How can a small helical protein hold a surface made largely of loops and charged side chains? The site here belongs to a Hymenobacter protein of the nucleotidyl transferase AbiEii/AbiGii toxin family. Acids lie close to bases, exposed backbone offers hydrogen bonds, and nonpolar surface comes in scattered patches. All structures and binding outcomes here are computed predictions, not experimental measurements.

The target sequence: MAELHNTAALQAVAHGLGDMLPEVVFVGGATIGLYASRPAAPISRPTDDVDCIIELASYGAFAAMEERLRARGFRHDTESGVQIRWEYQGVPVDMMPTEATVLGFSNPWYPPGMATAQPYLLPDGTTIKILHPAYLLATKFCARQSRATDLRLSHDWEDIVYVCEERASLVEEVASAAADVRTYISDQCAEVLRQANKEELVEAVMSRDATVDSLLTTLHQLVALGSEQLNA

The starting minibinder, 73 residues long: MSRDELYRYYRRRLRRLFYRLGVRDYEFEEELLSELENYFSDPGDFTGSEYYRFFEELAERFFRYLDRRRRRR

Computed backbone of the complex, before any changes:
Amino acid sequence: MAELHNTAALQAVAHGLGDMLPEVVFVGGATIGLYASRPAAPISRPTDDVDCIIELASYGAFAAMEERLRARGFRHDTESGVQIRWEYQGVPVDMMPTEATVLGFSNPWYPPGMATAQPYLLPDGTTIKILHPAYLLATKFCARQSRATDLRLSHDWEDIVYVCEERASLVEEVASAAADVRTYISDQCAEVLRQANKEELVEAVMSRDATVDSLLTTLHQLVALGSEQLNA
Amino acid sequence: MSRDELYRYYRRRLRRLFYRLGVRDYEFEEELLSELENYFSDPGDFTGSEYYRFFEELAERFFRYLDRRRRRR
Repeated sequence: MAELHNTAALQAVAHGLGDMLPEVVFVGGATIGLYASRPAAPISRPTDDVDCIIELASYGAFAAMEERLRARGFRHDTESGVQIRWEYQGVPVDMMPTEATVLGFSNPWYPPGMATAQPYLLPDGTTIKILHPAYLLATKFCARQSRATDLRLSHDWEDIVYVCEERASLVEEVASAAADVRTYISDQCAEVLRQANKEELVEAVMSRDATVDSLLTTLHQLVALGSEQLNA
Repeated sequence: MSRDELYRYYRRRLRRLFYRLGVRDYEFEEELLSELENYFSDPGDFTGSEYYRFFEELAERFFRYLDRRRRRR
């Protein structure tokens, strides 16, 4: 099952990180199912890899972080040509520093996402950090925009819709977030809702049957959060 | 996730596209489902990402078909 597979991968990597774990936030597709709070939530999309962000200030240099990973049994994936790609016990792992200068441009929401990360207790008793839901949405909207893809085929959009669908407190959590991330999410949702085929964009990726109206309602609620200010 | 579990997941995704978007072309649906089944039955050593990319190709063909039908209405 996809949820058991994704959770097993997170647990394996979290165990491998050991004393590095407090310095890491898990992001990306493997974490999406952890955001579901509604009963009988469908399984999230399957993924093979684990994505993590890390703040290099804890290590002083990128090379020191790499040495710590090697000491913990992570192996650098030099064959992929992707400098942040590692492997732990067969699981591909991207370890992404939040500092833009190390990677060039990266997701601008990772640094504040790191600062606002929340604990999540995995089934095996391990506690990891995951993004606050507002920053999860913001990072996914940002990633999808940079890929310039058809939303009906977008993993990032699929993940956004899953969280809108399955996280009951999402609107309240975004409403209480910082104004910049709240406004960004509002603007991104409004862009989707302006599309003539918005129902199809949701229908293409939604997990439950007959959720189009509730999903569109959630998107409208997210848009409304941006208009709390007088044209600001 | 096992190959069989991934196959059942993507098969369900593909059938849902046809059902939800009102495409009642059973020959086309069977064509795509058969290609999916054949790909997952291949003894090759594919990764989950490769299985997804194949599903994505089928979904692209579905949306091209859907878009063509709408332009001809």

The binder presents helices 1 and 3 to the target. Its N-terminal region lies against target H5, I43 and P46, while the later turns of helix 1 meet the target stretch from E200 to D209. Helix 3 runs from target D48 past H155 and L153 to R152 and E200. Each trial mutates the best design so far, called the parent, and is compared with it. Mutations always refer to the binder.

Trial 1 is R20L+F63M. In helix 1, R20 hydrogen-bonds to the backbone of target M206 and R208, rests on M206 and forms a salt bridge with D209. In helix 3, F63 covers target R152, L153 and A204. The pair is computed to be strongly unfavorable. No reliable pose emerges, so the cause could be the loss of arginine's polar bonds, of the aromatic ring, or of both.

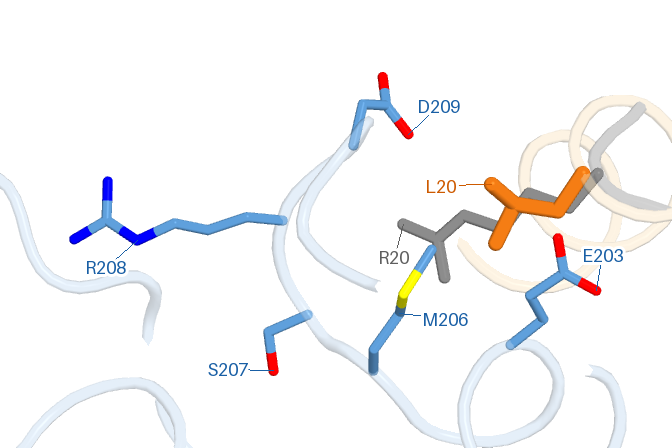
R20L overlaid on the parent's pose, with the old side chain gray, the new one orange and target residues, including M206, R208 and D209, blue. Only one of the repeated predictions is pictured each time, with dashes for its possible hydrogen bonds; some don't hold up in repeat predictions, and the text doesn't count them.

Trial 2, Y52L+D67H, alters helix 3, where Y52 lies against target H155 and hydrogen-bonds to it, and D67 pairs with target R152. By the score the variant is far inferior, and its placement is uncertain. Leucine has no hydroxyl and histidine no negative charge, so either mutation may remove a useful polar interaction.

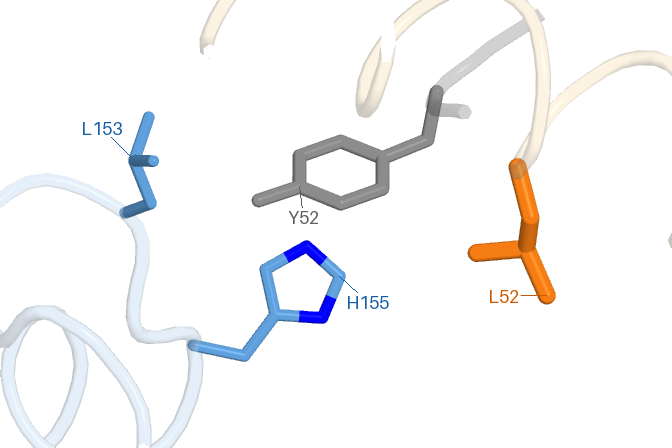
Y52L overlaid on the parent's pose, near target L153 and H155.

In trial 3, S49R+F63K replaces a helix 3 serine whose backbone bonds to target D48, along with the ring over target R152, L153 and A204. This is computed to be highly unfavorable, with no dependable model of the complex. A lysine beside target R152 plausibly trades nonpolar contact for charge repulsion, although S49R may contribute too.

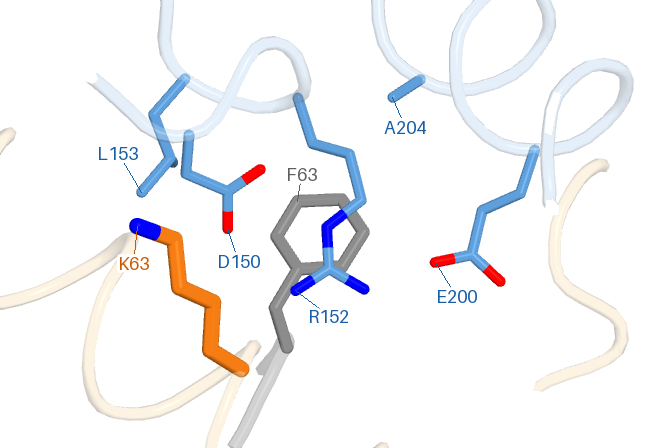
F63K overlaid on the parent's pose, among target R152, L153, E200 and A204.

Trial 4 puts tryptophans into helix 1 with L17W+R20W. L17 touches target A204, and R20 bonds to the target loop from M206 to D209. The result is inferior by the score. W17 keeps contact with target A204 and bonds to its backbone, while W20 leans on target M206 and D209 without arginine's polar bonds. The added bulk apparently does not repay what is lost.

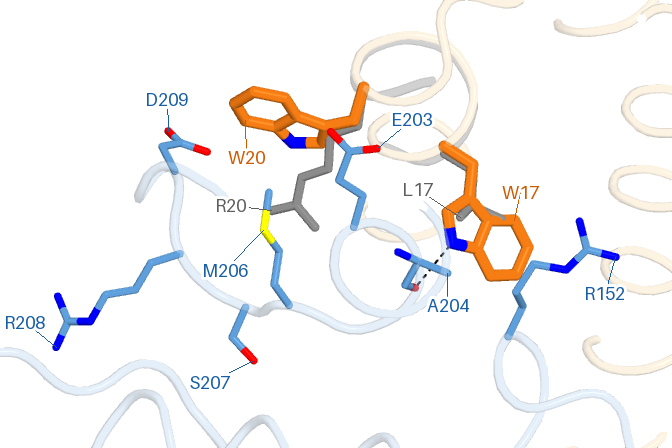
L17W and R20W beside target A204, M206 and D209.

Trial 5 is L6H+E56D. L6, early in helix 1, sits on target P46, and E56 in helix 3 only grazes target L153. The change is computed to be about neutral, so the parent stays. H6 still meets target P46, and D56 bonds to target H155 as binder Y52 loses its bond there. Other hydrogen bonds come and go, and the exchanges may cancel.

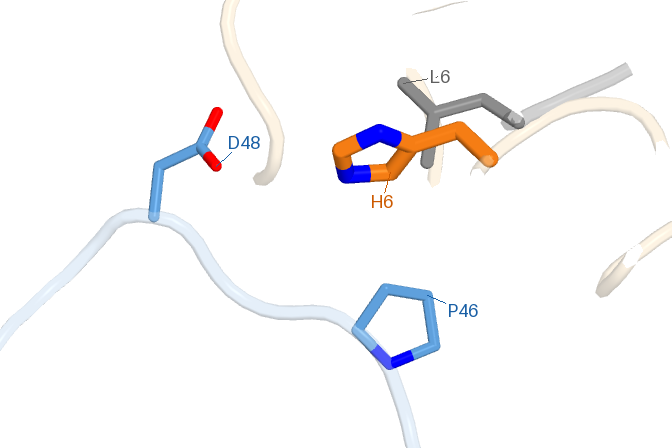
L6H next to target P46 and D48.

Trial 6, R12E+L21F, changes two helix 1 residues: R12 has no steady partner, and L21 lies against target E200 and E203. Variant and parent are roughly level by the score. E12 gains a salt bridge to target R208, and F21 extends to target A204. However, binder L17 leaves that alanine and binder R16 loses its bond to target S207, perhaps offsetting the gains. Neither mutation is kept.

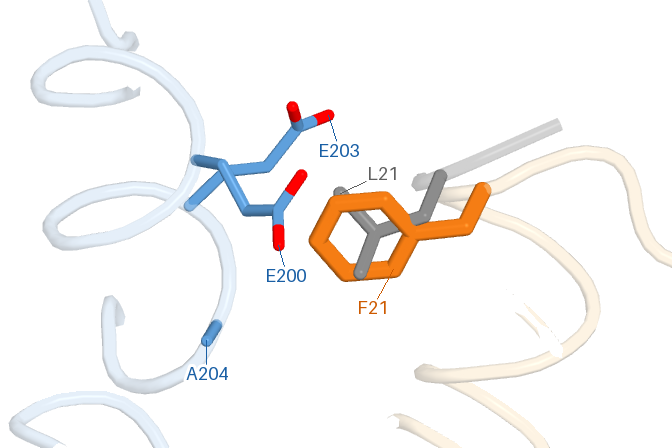
L21F with target E200, E203 and A204.

Trial 7 is R12D+R16T, changing the unengaged R12 and its helix 1 neighbor R16, which bonds to the backbone of target S207. The computed effect is essentially neutral, and the parent is retained. Both new residues merely brush target R208, and binder R20 loses its salt bridge to target D209. That bridge seems dispensable in this setting.

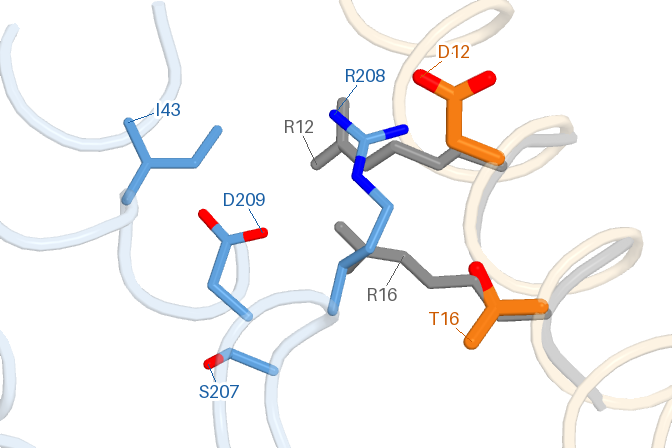
R12D and R16T near target S207, R208 and D209.

Trial 8 makes F63W+L66V in helix 3. F63 covers target R152, L153 and A204, whereas L66 hardly reaches target E200. The score shows no clear difference, and the pair is not adopted. W63 keeps the old partners and adds target E200, while V66 remains marginal. Together with trials 1 and 3, this suggests that position 63 suits an aromatic ring.

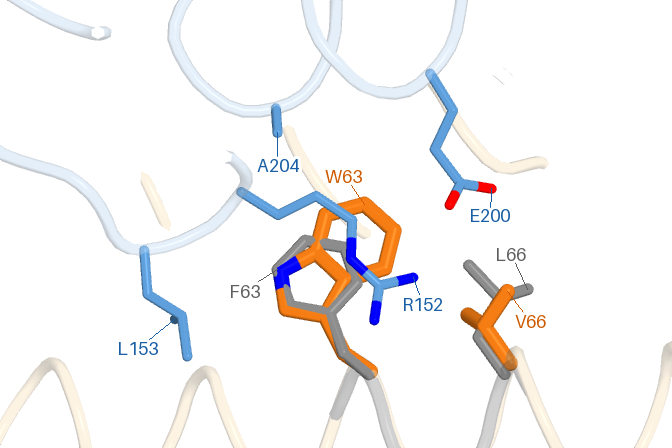
F63W and L66V by target R152, L153, E200 and A204.

In trial 9, E5Y+R16S replaces a helix 1 glutamate that skims target M1 and the arginine bonded to target S207. These mutations are computed to be very unfavorable. Y5 reaches target I43, but S16 has no stable contact. Binder M1 also loses its bond to target H5, and binder R20 its bridge to target D209. Since trial 7 tolerates a short residue at 16, losing arginine alone is an incomplete explanation.

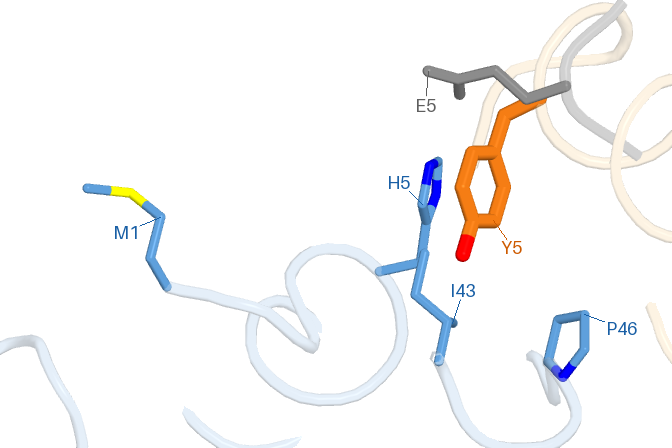
E5Y amid target M1, H5, I43 and P46.

Trial 10 is G48I+E60R, both in helix 3. G48 bonds through its backbone to target D48, and E60 rests on target L153. The variant is superior by the score and becomes the parent. I48 preserves the backbone bond and adds contact with target H5, P46 and T47, while R60 stays on target L153. Isoleucine probably covers surface that glycine leaves bare, though the charge reversal at 60 could also matter.

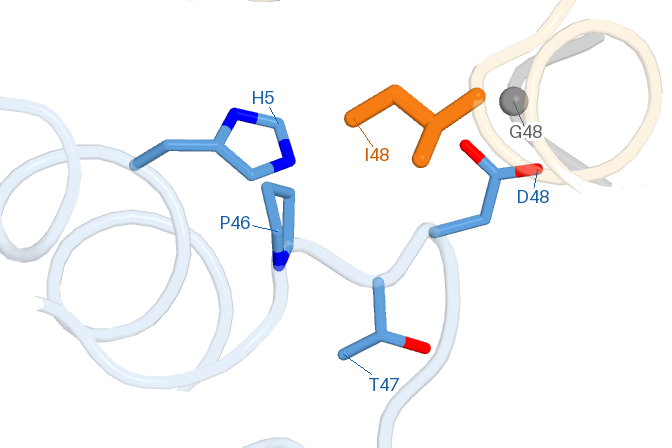
G48I with target H5, P46, T47 and D48.

Trial 11 applies M1A+L66Q to this parent. Binder M1, in the N-terminal loop, contacts target A2, H5 and P46, and L66 lightly touches target R152 and E200. The combination is computed to be strongly unfavorable. A1 engages only target H5, and Q66 stays peripheral. Farther away, binder R20 loses its bonds to target E203, M206 and D209. Reduced nonpolar contact at either position may shift how the binder sits.

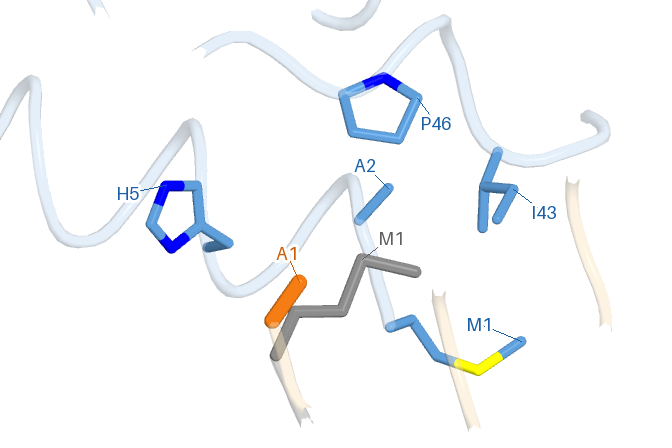
Binder M1A near target A2, H5 and P46.

Trial 12, L17N+L21Y, replaces the leucines that meet target A204 and target E200 and E203, respectively. By the score it is much inferior to the parent. N17 scarcely reaches target A204, although Y21 contacts target E200 and A204 and bonds to their backbone. Binder R16 and R20, both paired with target D209 in this parent, lose those bridges. Added polarity may suit this patch poorly, even when it makes hydrogen bonds.

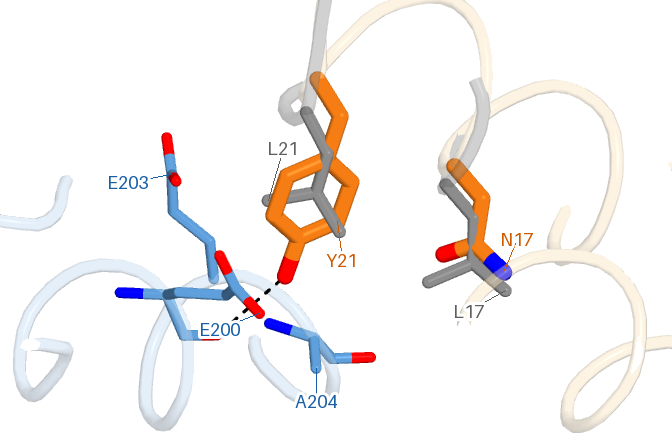
L17N and L21Y beside target E200, E203 and A204.

Trial 13 is Y10Q+L21A in helix 1. Y10 has only glancing contact with target P46, while L21 lies on target E200 and E203. The outcome is computed to be highly unfavorable, and no trustworthy pose results. Alanine may be too small to cover the patch, or Y10 may support the binder's own fold.

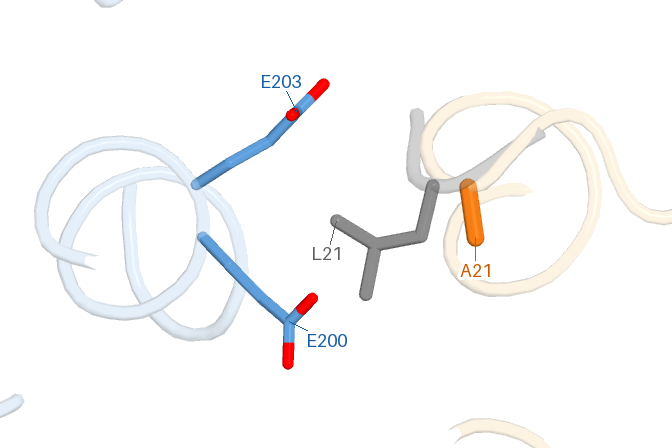
L21A overlaid on the parent's pose, near target E200 and E203.

Trial 14 makes R20G+E56N. R20 now bonds to the backbone of target E203, M206 and R208 and pairs with D209, and E56 grazes target L153. The variant is about equal by the score and is not carried forward. G20 makes almost no contact, but N56 settles against target L153 and bonds to its backbone. Either that gain compensates, or R20 matters less than its many bonds imply.

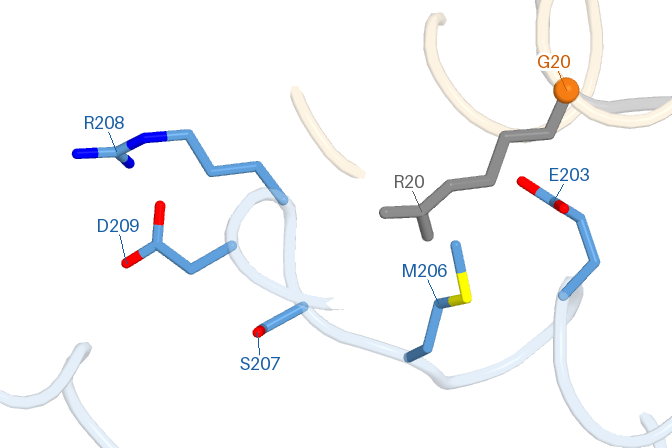
R20G with target E203, M206, R208 and D209.

In trial 15, Y10W+R16V changes the tyrosine at the edge of target P46 and the arginine engaging target S207 and D209. This design is far inferior by the score. W10 still hardly meets the target, V16 touches target R208 without polar bonds, and binder R20 rearranges its hydrogen bonds. The lost bonds or the larger ring could be responsible, but given trial 7, the contacts do not settle it.

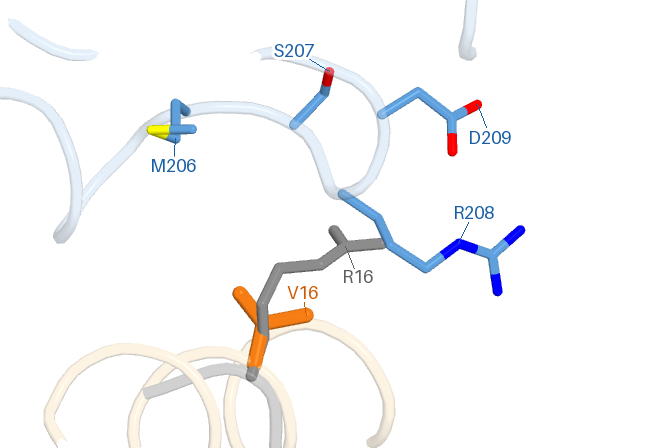
R16V beside target S207, R208 and D209.

Trial 16 is L21F+E56R. L21 rests on target E200 and E203, and E56 only just reaches target L153. The pair is computed to be favorable, and both mutations are kept. F21 adds target A204, again as binder L17 loses it, and R56 lies against target L153. Binder Y52 gains contact with target R45 but loses its hydrogen bond to target H155. Broader packing is a plausible reason. Because L21F gives no net gain in trial 6, the benefit may depend on R56 or on the changed parent.

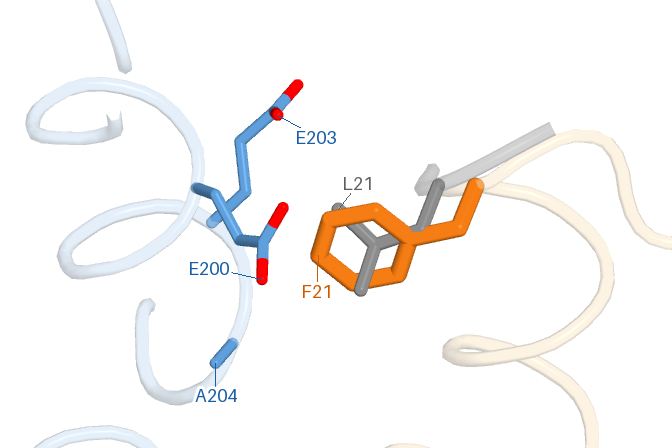
L21F against target E200, E203 and A204.

The best design overall carries L21F+G48I+E56R+E60R. It is superior to the start by the score, and its interface is predicted with confidence.

Its sequence: MSRDELYRYYRRRLRRLFYRFGVRDYEFEEELLSELENYFSDPGDFTISEYYRFFRELARRFFRYLDRRRRRR

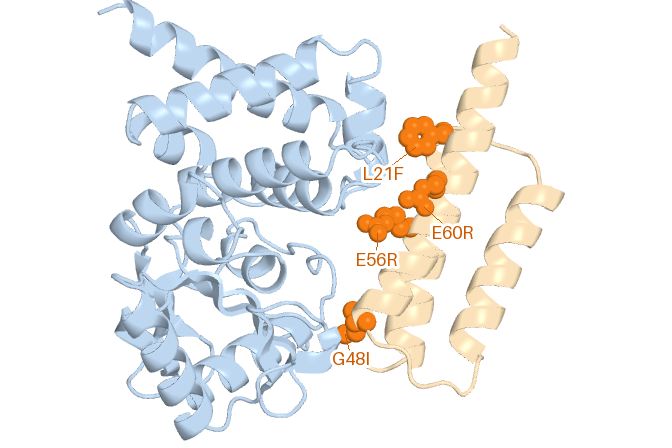
The whole final complex, with the target pale blue, the binder pale orange and the side chains of L21F, G48I, E56R and E60R as orange spheres.

The predictions favor a binder that covers this target's small nonpolar patches while keeping polar partners around them. Position 48 suits a hydrophobic side chain such as isoleucine over target H5, P46 and T47, with its backbone bonded to target D48. Position 21 suits leucine or phenylalanine against target E200 and E203, and position 63 an aromatic ring by target R152 and A204. At 56 and 60, arginines offer long side chains to lay against target L153. These preferences come from paired mutations, so individual contributions remain inferences.

The rest of the modelled interface uses binder M1, L6 and Y9 around target P46, and binder Y52 against target R45 and H155. Binder R13, R20, D67 and R70 pair with target E158, D209, R152 and E200, respectively. Arginine is the safer choice at 16 and 20, although each is replaced without net cost in one combination. The predictions argue against trimming binder M1, making the 17 and 21 pair polar, shrinking 21, removing the ring at 63, or replacing Y52 and D67 together. They also discourage adding a hydrogen bond or salt bridge without checking which neighboring contacts are lost in exchange.